# Designing a minibinder for a DUF4375 protein

A tryptophan lies exposed on a helix of our target, a DUF4375 domain-containing protein from Bacillales, with a second tryptophan and a tyrosine beside it. The surrounding site includes a loop that mixes hydrophobic and acidic residues, and helices that present arginines.

The target sequence is: MSMVHLNRHVFNSLDEMSLGTTCFEPLIQAFKEVRMRGGDERTFYTGLSEGQQQLFIFRVYYDHVHHSPEELFWWSAYFLAQPLRWLALKSSFRVHGDDEAAGLLEEIESFLTASGYSQSLEIFDVSRSDMAENLELLNSFNDYYDRLQKHTEVIHQRLAQYIRSHPDEFVNLE

The starting design is a 65-residue minibinder: MTLEELIEELNDDDDSGLPKFFELRRAARETGDPAAKEIARLYLEKLRREEIFTDEEIARYARFI

Here is the predicted structure of the unmutated complex.
């Protein structure tokens, strides 16, 4: 996988969110290229370094779920239907999150499973409108969303700290 | 209204496309209506034309409409 070339002064001046985005972009573009060629998504992922894996899976999830409680509901159910994706996400939250972040994913998993949303993609049957029709679902995911907003900030921060300690893993500094 | 006109109406959605596909699949499965199944398949083809899905992804999702 080809690494992005980045000026050292620019790299050092990026804030934590921008640093994460800059390092994530080459990964997601490489992933999309693998998918376009019909390549193996798992082989792509397992070929990433541990730090790259943790940044990648977190950002693929976060970039969808941070938009609204409805997106958090739908995309959590979608990830949960793919057990290896969900396990990888929980690992990233454990490594770079606090106890509240890790616990949140366990609560979301337990709630969705008890509510009948733990499905394979073959029978996947989840709509964002399900929240409007179920008060418990609506109230739970409004709460989960507020907690997500609070507790993913530390994940962004710790990933940025990791990147600054391991820049050669993510970029070619010039 | 033709199927092409219905699909164009669905294009006003600024979602990623994936949640909408699963909504169309739910409708097709609940009704058993061949027209609803065709709508879901045409929406997948739209996603393919816009380079959102590969041919392998289209085949994967079409199997379960």
């Amino acid at each position: 996988m080809s690494m992005v070339h980045l000026n050292r002064h620019v790299f050092n001046s990026l804030d934590e969110m921008s640093l994460g985005t800059t390092c994530f972009e080459p990964l997601i573009q490489a992933f999309k290229e693998v998918r376009m060629r019909g390549g193996d998504e798992r082989t792509f992922y397992t070929g990433l370094s541990e730090g790259q894996q943790q940044l990648f899976i977190f950002r693929v999830y976060y970039d969808h779920v941070h938009h609204s409680p409805e997106e958090l509901f739908w995309w959590s159910a979608y990830f949960l239907a793919q057990p290896l994706r969900w396990l990888a996400l929980k690992s990233s939250f454990r490594v770079h999150g606090d106890d509240e972040a890790a616990g949140l994913l366990e609560e979301i998993e337990s709630f969705l499973t008890a509510s009948g949303y733990s499905q394979s993609l073959e029978i996947f049957d989840v709509s964002r409108s399900d929240m409007a029709e179920n008060l418990e679902l609506l109230n739970s995911f409004n709460d989960y969303y507020d907690r997500l907003q609070k507790h993913t900030e530390v994940i962004h921060q710790r990933l940025a700290q990791y990147i600054r300690s391991h820049p050669d893993e993510f970029v070619n500094l010039e | 209204m033709t199927l092409e006109e219905l699909i164009e109406e669905l294009n006003d959605d600024d979602d990623s496309g994936l949640p909408k596909f699963f909504e169309l699949r739910r409708a097709a499965r609940e009704t058993g209506d061949p027209a609803a199944k065709e709508i879901a398949r045409l929406y997948l083809e739209k996603l393919r034309r816009e380079e959102i899905f590969t041919d392998e992804e289209i085949a994967r999702y079409a199997r379960f409409i």

That tryptophan is the target's W74. Binder residues L18, P19 and F22, on helix 2, gather around it, while the binder's R25 and R26 hydrogen-bond to the backbone of the target loop at F124 and D125. Binder helix 4 reaches the target's R35, Y78 and E122.

Each variant is made from the best design so far and compared with it. All structures and changes in binding described here are computed predictions, with no measurement behind them.

## Helix 4 and the charged rim

E57I, on binder helix 4, is expected to leave affinity about the same and is not kept. The glutamate forms a salt bridge with the target's R35 but sits near its like-charged E41, whereas isoleucine simply rests against R35. Losing an attraction and a repulsion together may cancel out.

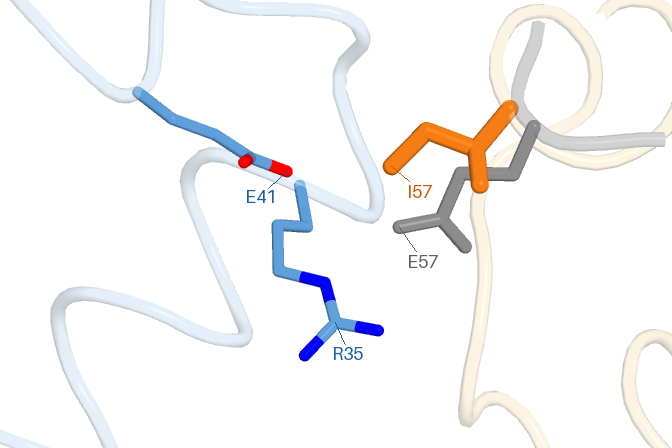
E57I beside target R35 and E41, with the old side chain in gray, the new one in orange and target residues in blue. In every panel, a dashed line is a polar contact in that particular model; the text counts only contacts that most of the models share.

S16P/L18F/R25L/R60E is expected to reduce affinity. It alters L18's fit against the target's W74 and Y78, removes the arginine bonded to its F124 backbone, and changes marginal contacts in a binder loop and helix 4. No reliable binding arrangement emerges, so no single substitution can be blamed.

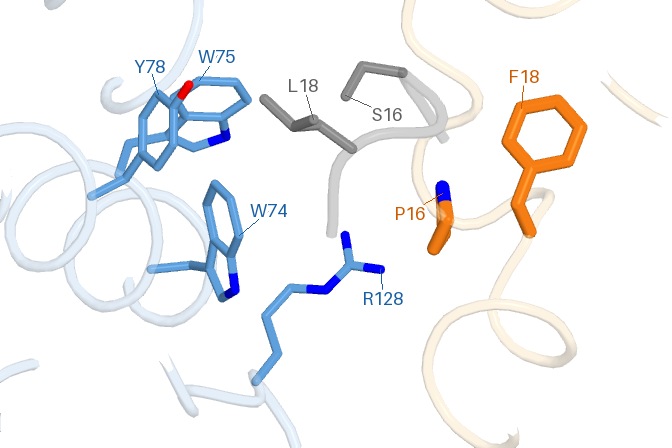
L18F and S16P laid onto the earlier pose, with target W74, W75, Y78 and R128.

Reduced affinity is also expected for D15L/R25E/R26V/T54I. It gives up salt bridges from binder D15 to target R128 and from binder R26 to target D125 and D130. It also reverses R25's charge and replaces the loop threonine touching target M36. The lost charge pairing may matter, but the variant's placement is uncertain.

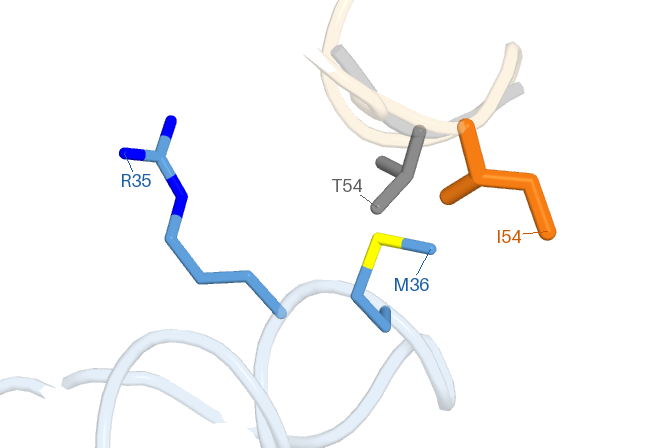
T54I laid onto the earlier pose, with target R35 and M36.

With R29Y, on helix 2, expected affinity hardly moves. Neither side chain keeps a steady contact with the target, which probably explains the indifference.

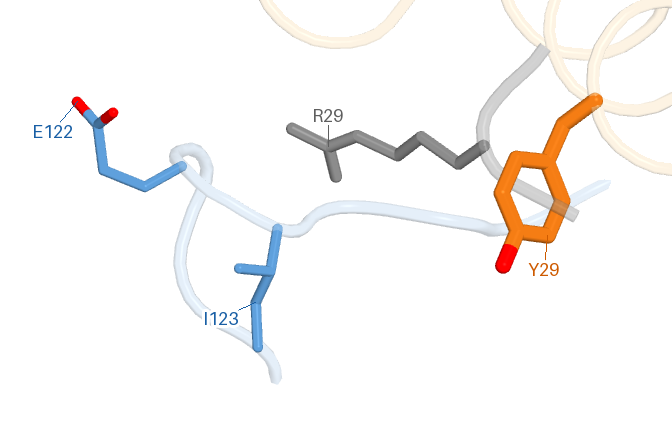
R29Y with target E122 and I123.

## Around the aromatic patch and its neighbours

L18F alone is expected to be roughly neutral. The leucine lies against target W74 and Y78, but the binder shifts and the larger phenylalanine meets target R35 instead. Binder P19 and F22 gain contact with target Y78, while F22 leaves W74 and binder E57 loses its salt bridge. It looks like an even trade.

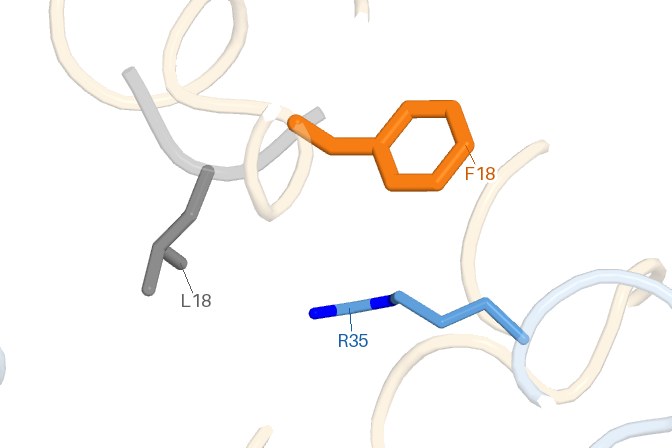
L18F with target R35, the old binder laid onto the new pose.

No real change in affinity is expected from E56S on helix 4. Glutamate and serine both only graze the target near G38. Binder T54 gains a hydrogen bond to the target's R35 backbone without evident benefit, and the starting design remains the best so far.

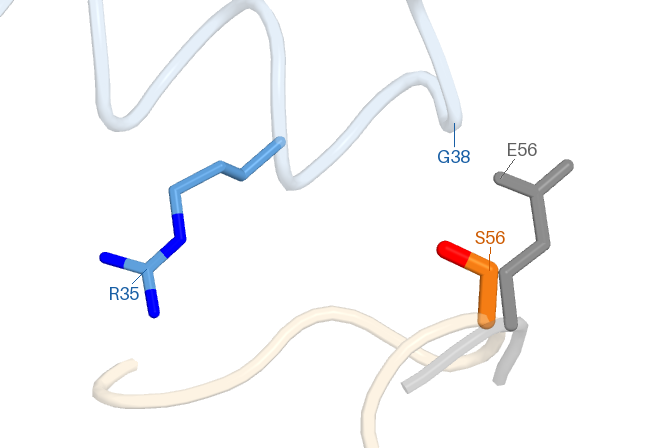
E56S with target R35 and G38.

E23D is expected to enhance affinity and is carried forward. On helix 2, the glutamate merely leans on target S127, whereas aspartate hydrogen-bonds to it. The charge is the same, so the likely advantage is geometric: a side chain one carbon shorter places the carboxylate where the serine can use it.

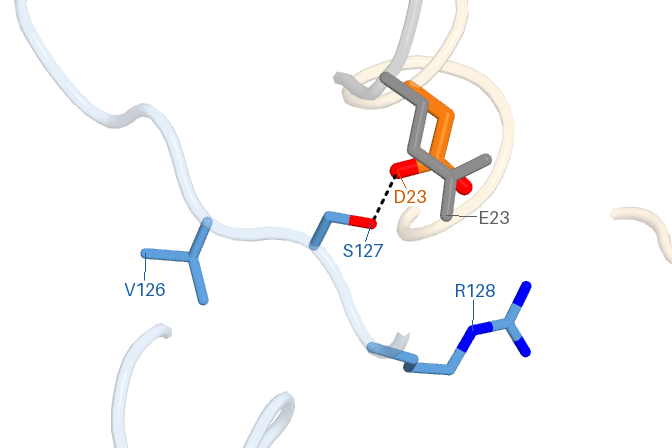
E23D with target V126, S127 and R128.

F22V/I52D/E57D/Y61L is expected to reduce affinity sharply. It removes the ring lying against target W74 and F124, along with the tyrosine that bonds to target Y78 and touches L121. It also adds an acid near target R35 and shortens the one near E41. The complex cannot be modelled with confidence, and this variant alone cannot separate the causes.

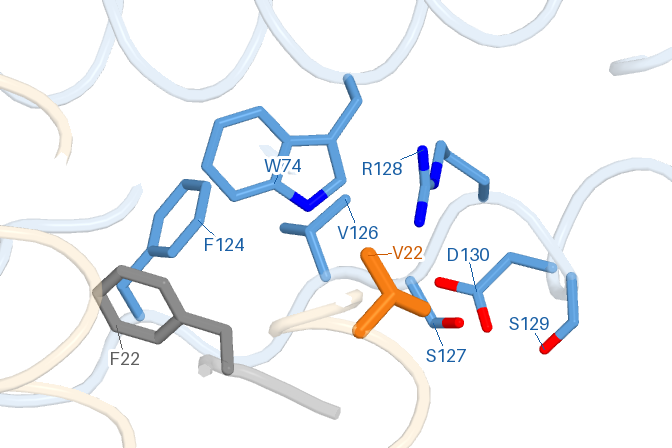
F22V laid onto the earlier pose, with target residues including W74, F124 and V126.

Y61Q leaves expected affinity essentially unchanged and is set aside. The helix 4 tyrosine's hydrogen bond to target Y78 disappears, and glutamine only brushes target L121. This suggests that the bond contributes little.

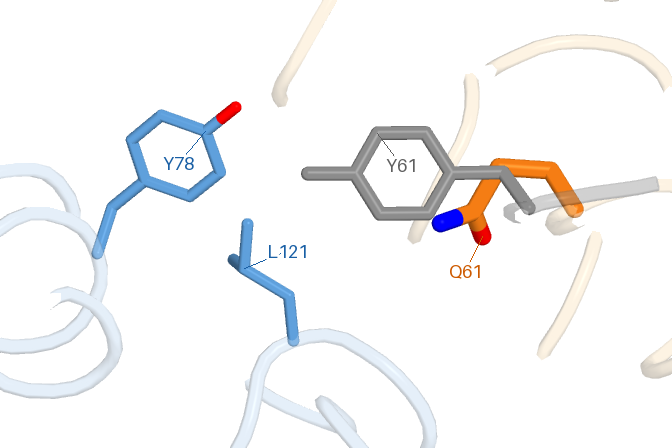
Y61Q with target Y78 and L121.

## Helix 2 along the target loop

For L18G/R26H/I52M/F64R, the expectation is reduced affinity. Glycine gives up nearly all of L18's contact with the aromatic patch, and histidine hydrogen-bonds to target D125 without arginine's salt bridges. Binder M52 lies against target R35 and E41, while R64 meets target I123 in place of E122. The binder sits differently overall, which further obscures each substitution's share.

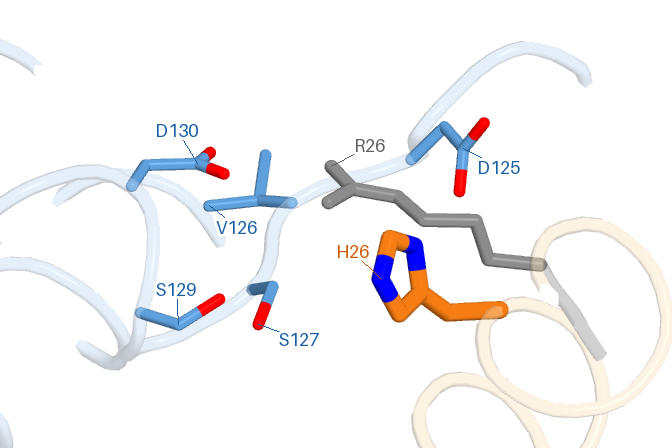
R26H with target residues including D125, S127 and D130.

P19V, on helix 2, is expected to reduce affinity. Valine touches the same target residues as proline, W74, W75 and R128, so the contacts do not explain the loss. Proline's rigid ring may help shape this part of the helix.

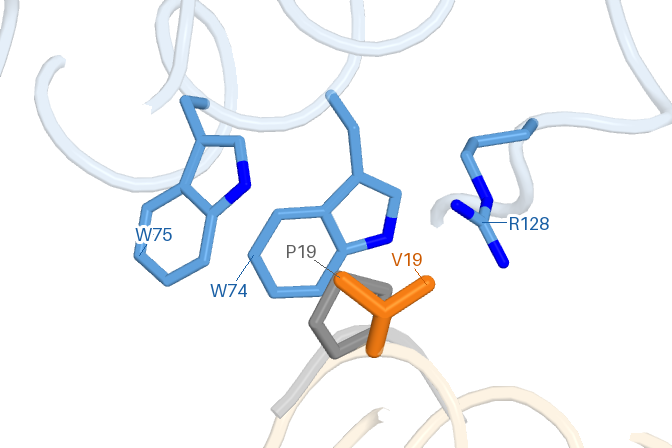
P19V with target W74, W75 and R128.

Affinity is expected to fall with R26I/E51G/F53V/F64Y. Isoleucine touches target D125 but cannot reproduce arginine's salt bridges or its bond to the backbone. Binder loop positions 51 and 53 lose their contacts with target M36 and R35, while Y64 adds one with target I123. Lost charge pairing is a plausible cause, though the whole pose changes too.

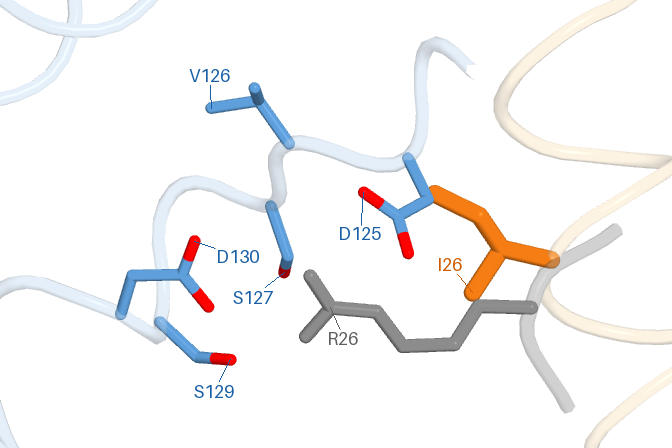
R26I with target residues including D125, S127 and D130.

On its own, F22V is expected to reduce affinity greatly. Phenylalanine spans target W74 and F124, linking the aromatic helix to the loop, and with valine the binder finds no dependable placement. A small branched side chain probably cannot fill that space. This substitution could be enough to explain the large loss in the earlier combination containing it.

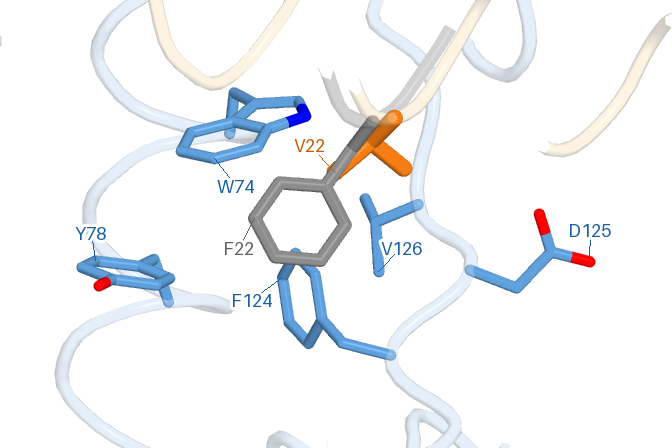
F22V with target residues including W74, Y78 and F124.

## The binder loop near target R35, and helix 4

I52F is expected to enhance affinity greatly, giving a new best design so far. This loop position keeps its backbone hydrogen bond to target R35, and the ring adds packing against M36. The binder also shifts: its D23 gains a salt bridge and a backbone hydrogen bond with target R128, while its T54 and F64 release target E41 and E122. The benefit may come from both the local packing and the more distant polar contacts.

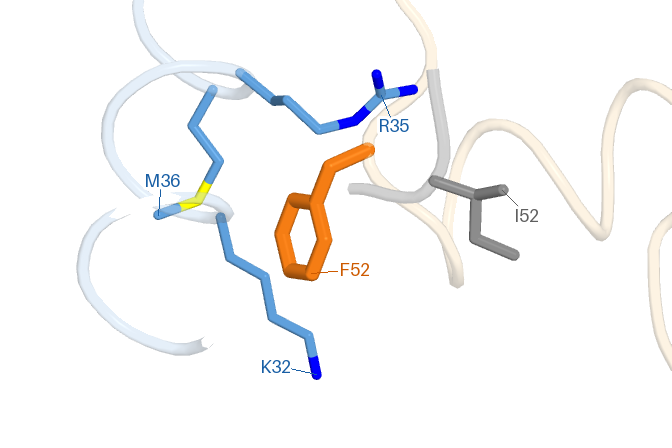
I52F with target K32, R35 and M36.

Enhanced affinity is expected from E9L/L10M/D33S/Y61F, and all four substitutions are kept. Binder positions 9 and 10 on helix 1, and 33 in a loop, have no lasting target contact before or after. F61 loses tyrosine's hydrogen bond and only skims target Y78. The contacts do not account for the gain, and no one substitution can take the credit.

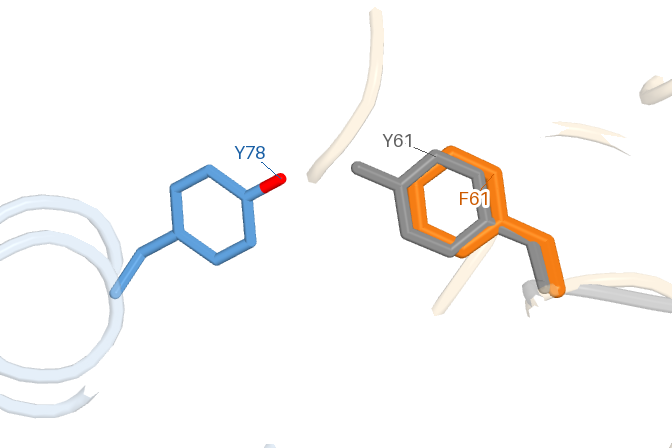
Y61F with target Y78.

D15E/R26I/F53W/F61Y brings a large expected reduction in affinity. It lengthens the acid paired with target R128, removes the arginine paired with target D125 and D130, enlarges a loop ring near target R35 and restores the helix 4 tyrosine. No trustworthy pose results. Every variant replacing R26 fares worse, although none changes it alone.

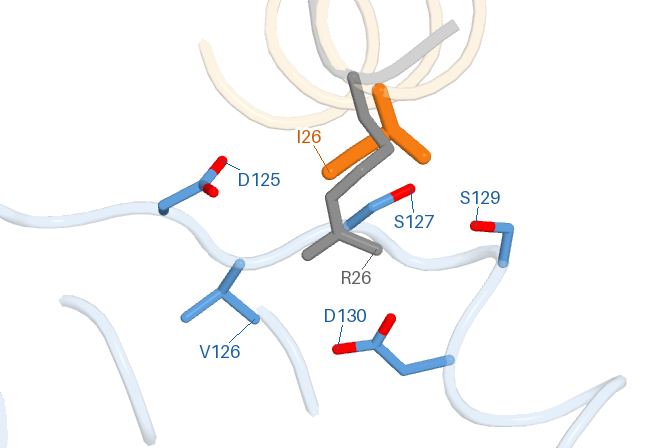
R26I laid onto the earlier pose, with target residues including D125 and D130.

F53E is expected to reduce affinity. The loop phenylalanine hardly reaches target R35, while glutamate forms a salt bridge with it and binder F61 settles against target Y78. These added contacts do not explain the loss. Perhaps the ring supports the binder's own structure, which an exposed salt bridge would not replace.

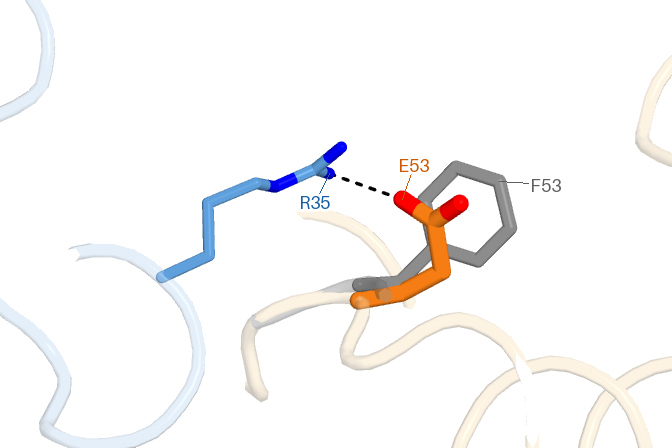
F53E with target R35.

## The whole interface

The best design overall carries E9L/L10M/E23D/D33S/I52F/Y61F. It is expected to have much higher affinity than the start, and its interface is modelled with confidence.

Its sequence is: MTLEELIELMNDDDDSGLPKFFDLRRAARETGSPAAKEIARLYLEKLRREEFFTDEEIARFARFI

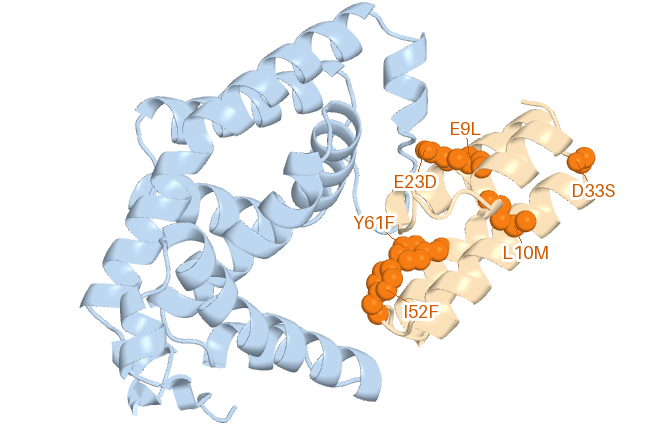
The final complex, with the target in pale blue, the binder in pale orange and the side chains that differ from the start as orange spheres.

The predictions favor a hydrophobic face on binder helix 2 that covers the target's W74. It has phenylalanine at 22, reaching target F124, and proline at 19, against both tryptophans. Leucine at 18 completes the face, with phenylalanine tolerated.

Beside that face, they favor complementary charges: a short acid at binder position 23 for target S127 and R128 and, on less direct evidence, aspartate at 15 for R128 and arginines at 25 and 26 for the target's loop backbone, D125 and D130. At binder position 52, they favor an aromatic ring against target M36, with the backbone bond to R35 intact.

Binder positions 29, 56, 57 and 61 tolerate the single substitutions tried. The changes to avoid, by these predictions, are valine at 19 or 22, glutamate in place of F53 and, probably, any loss of the arginine at 26.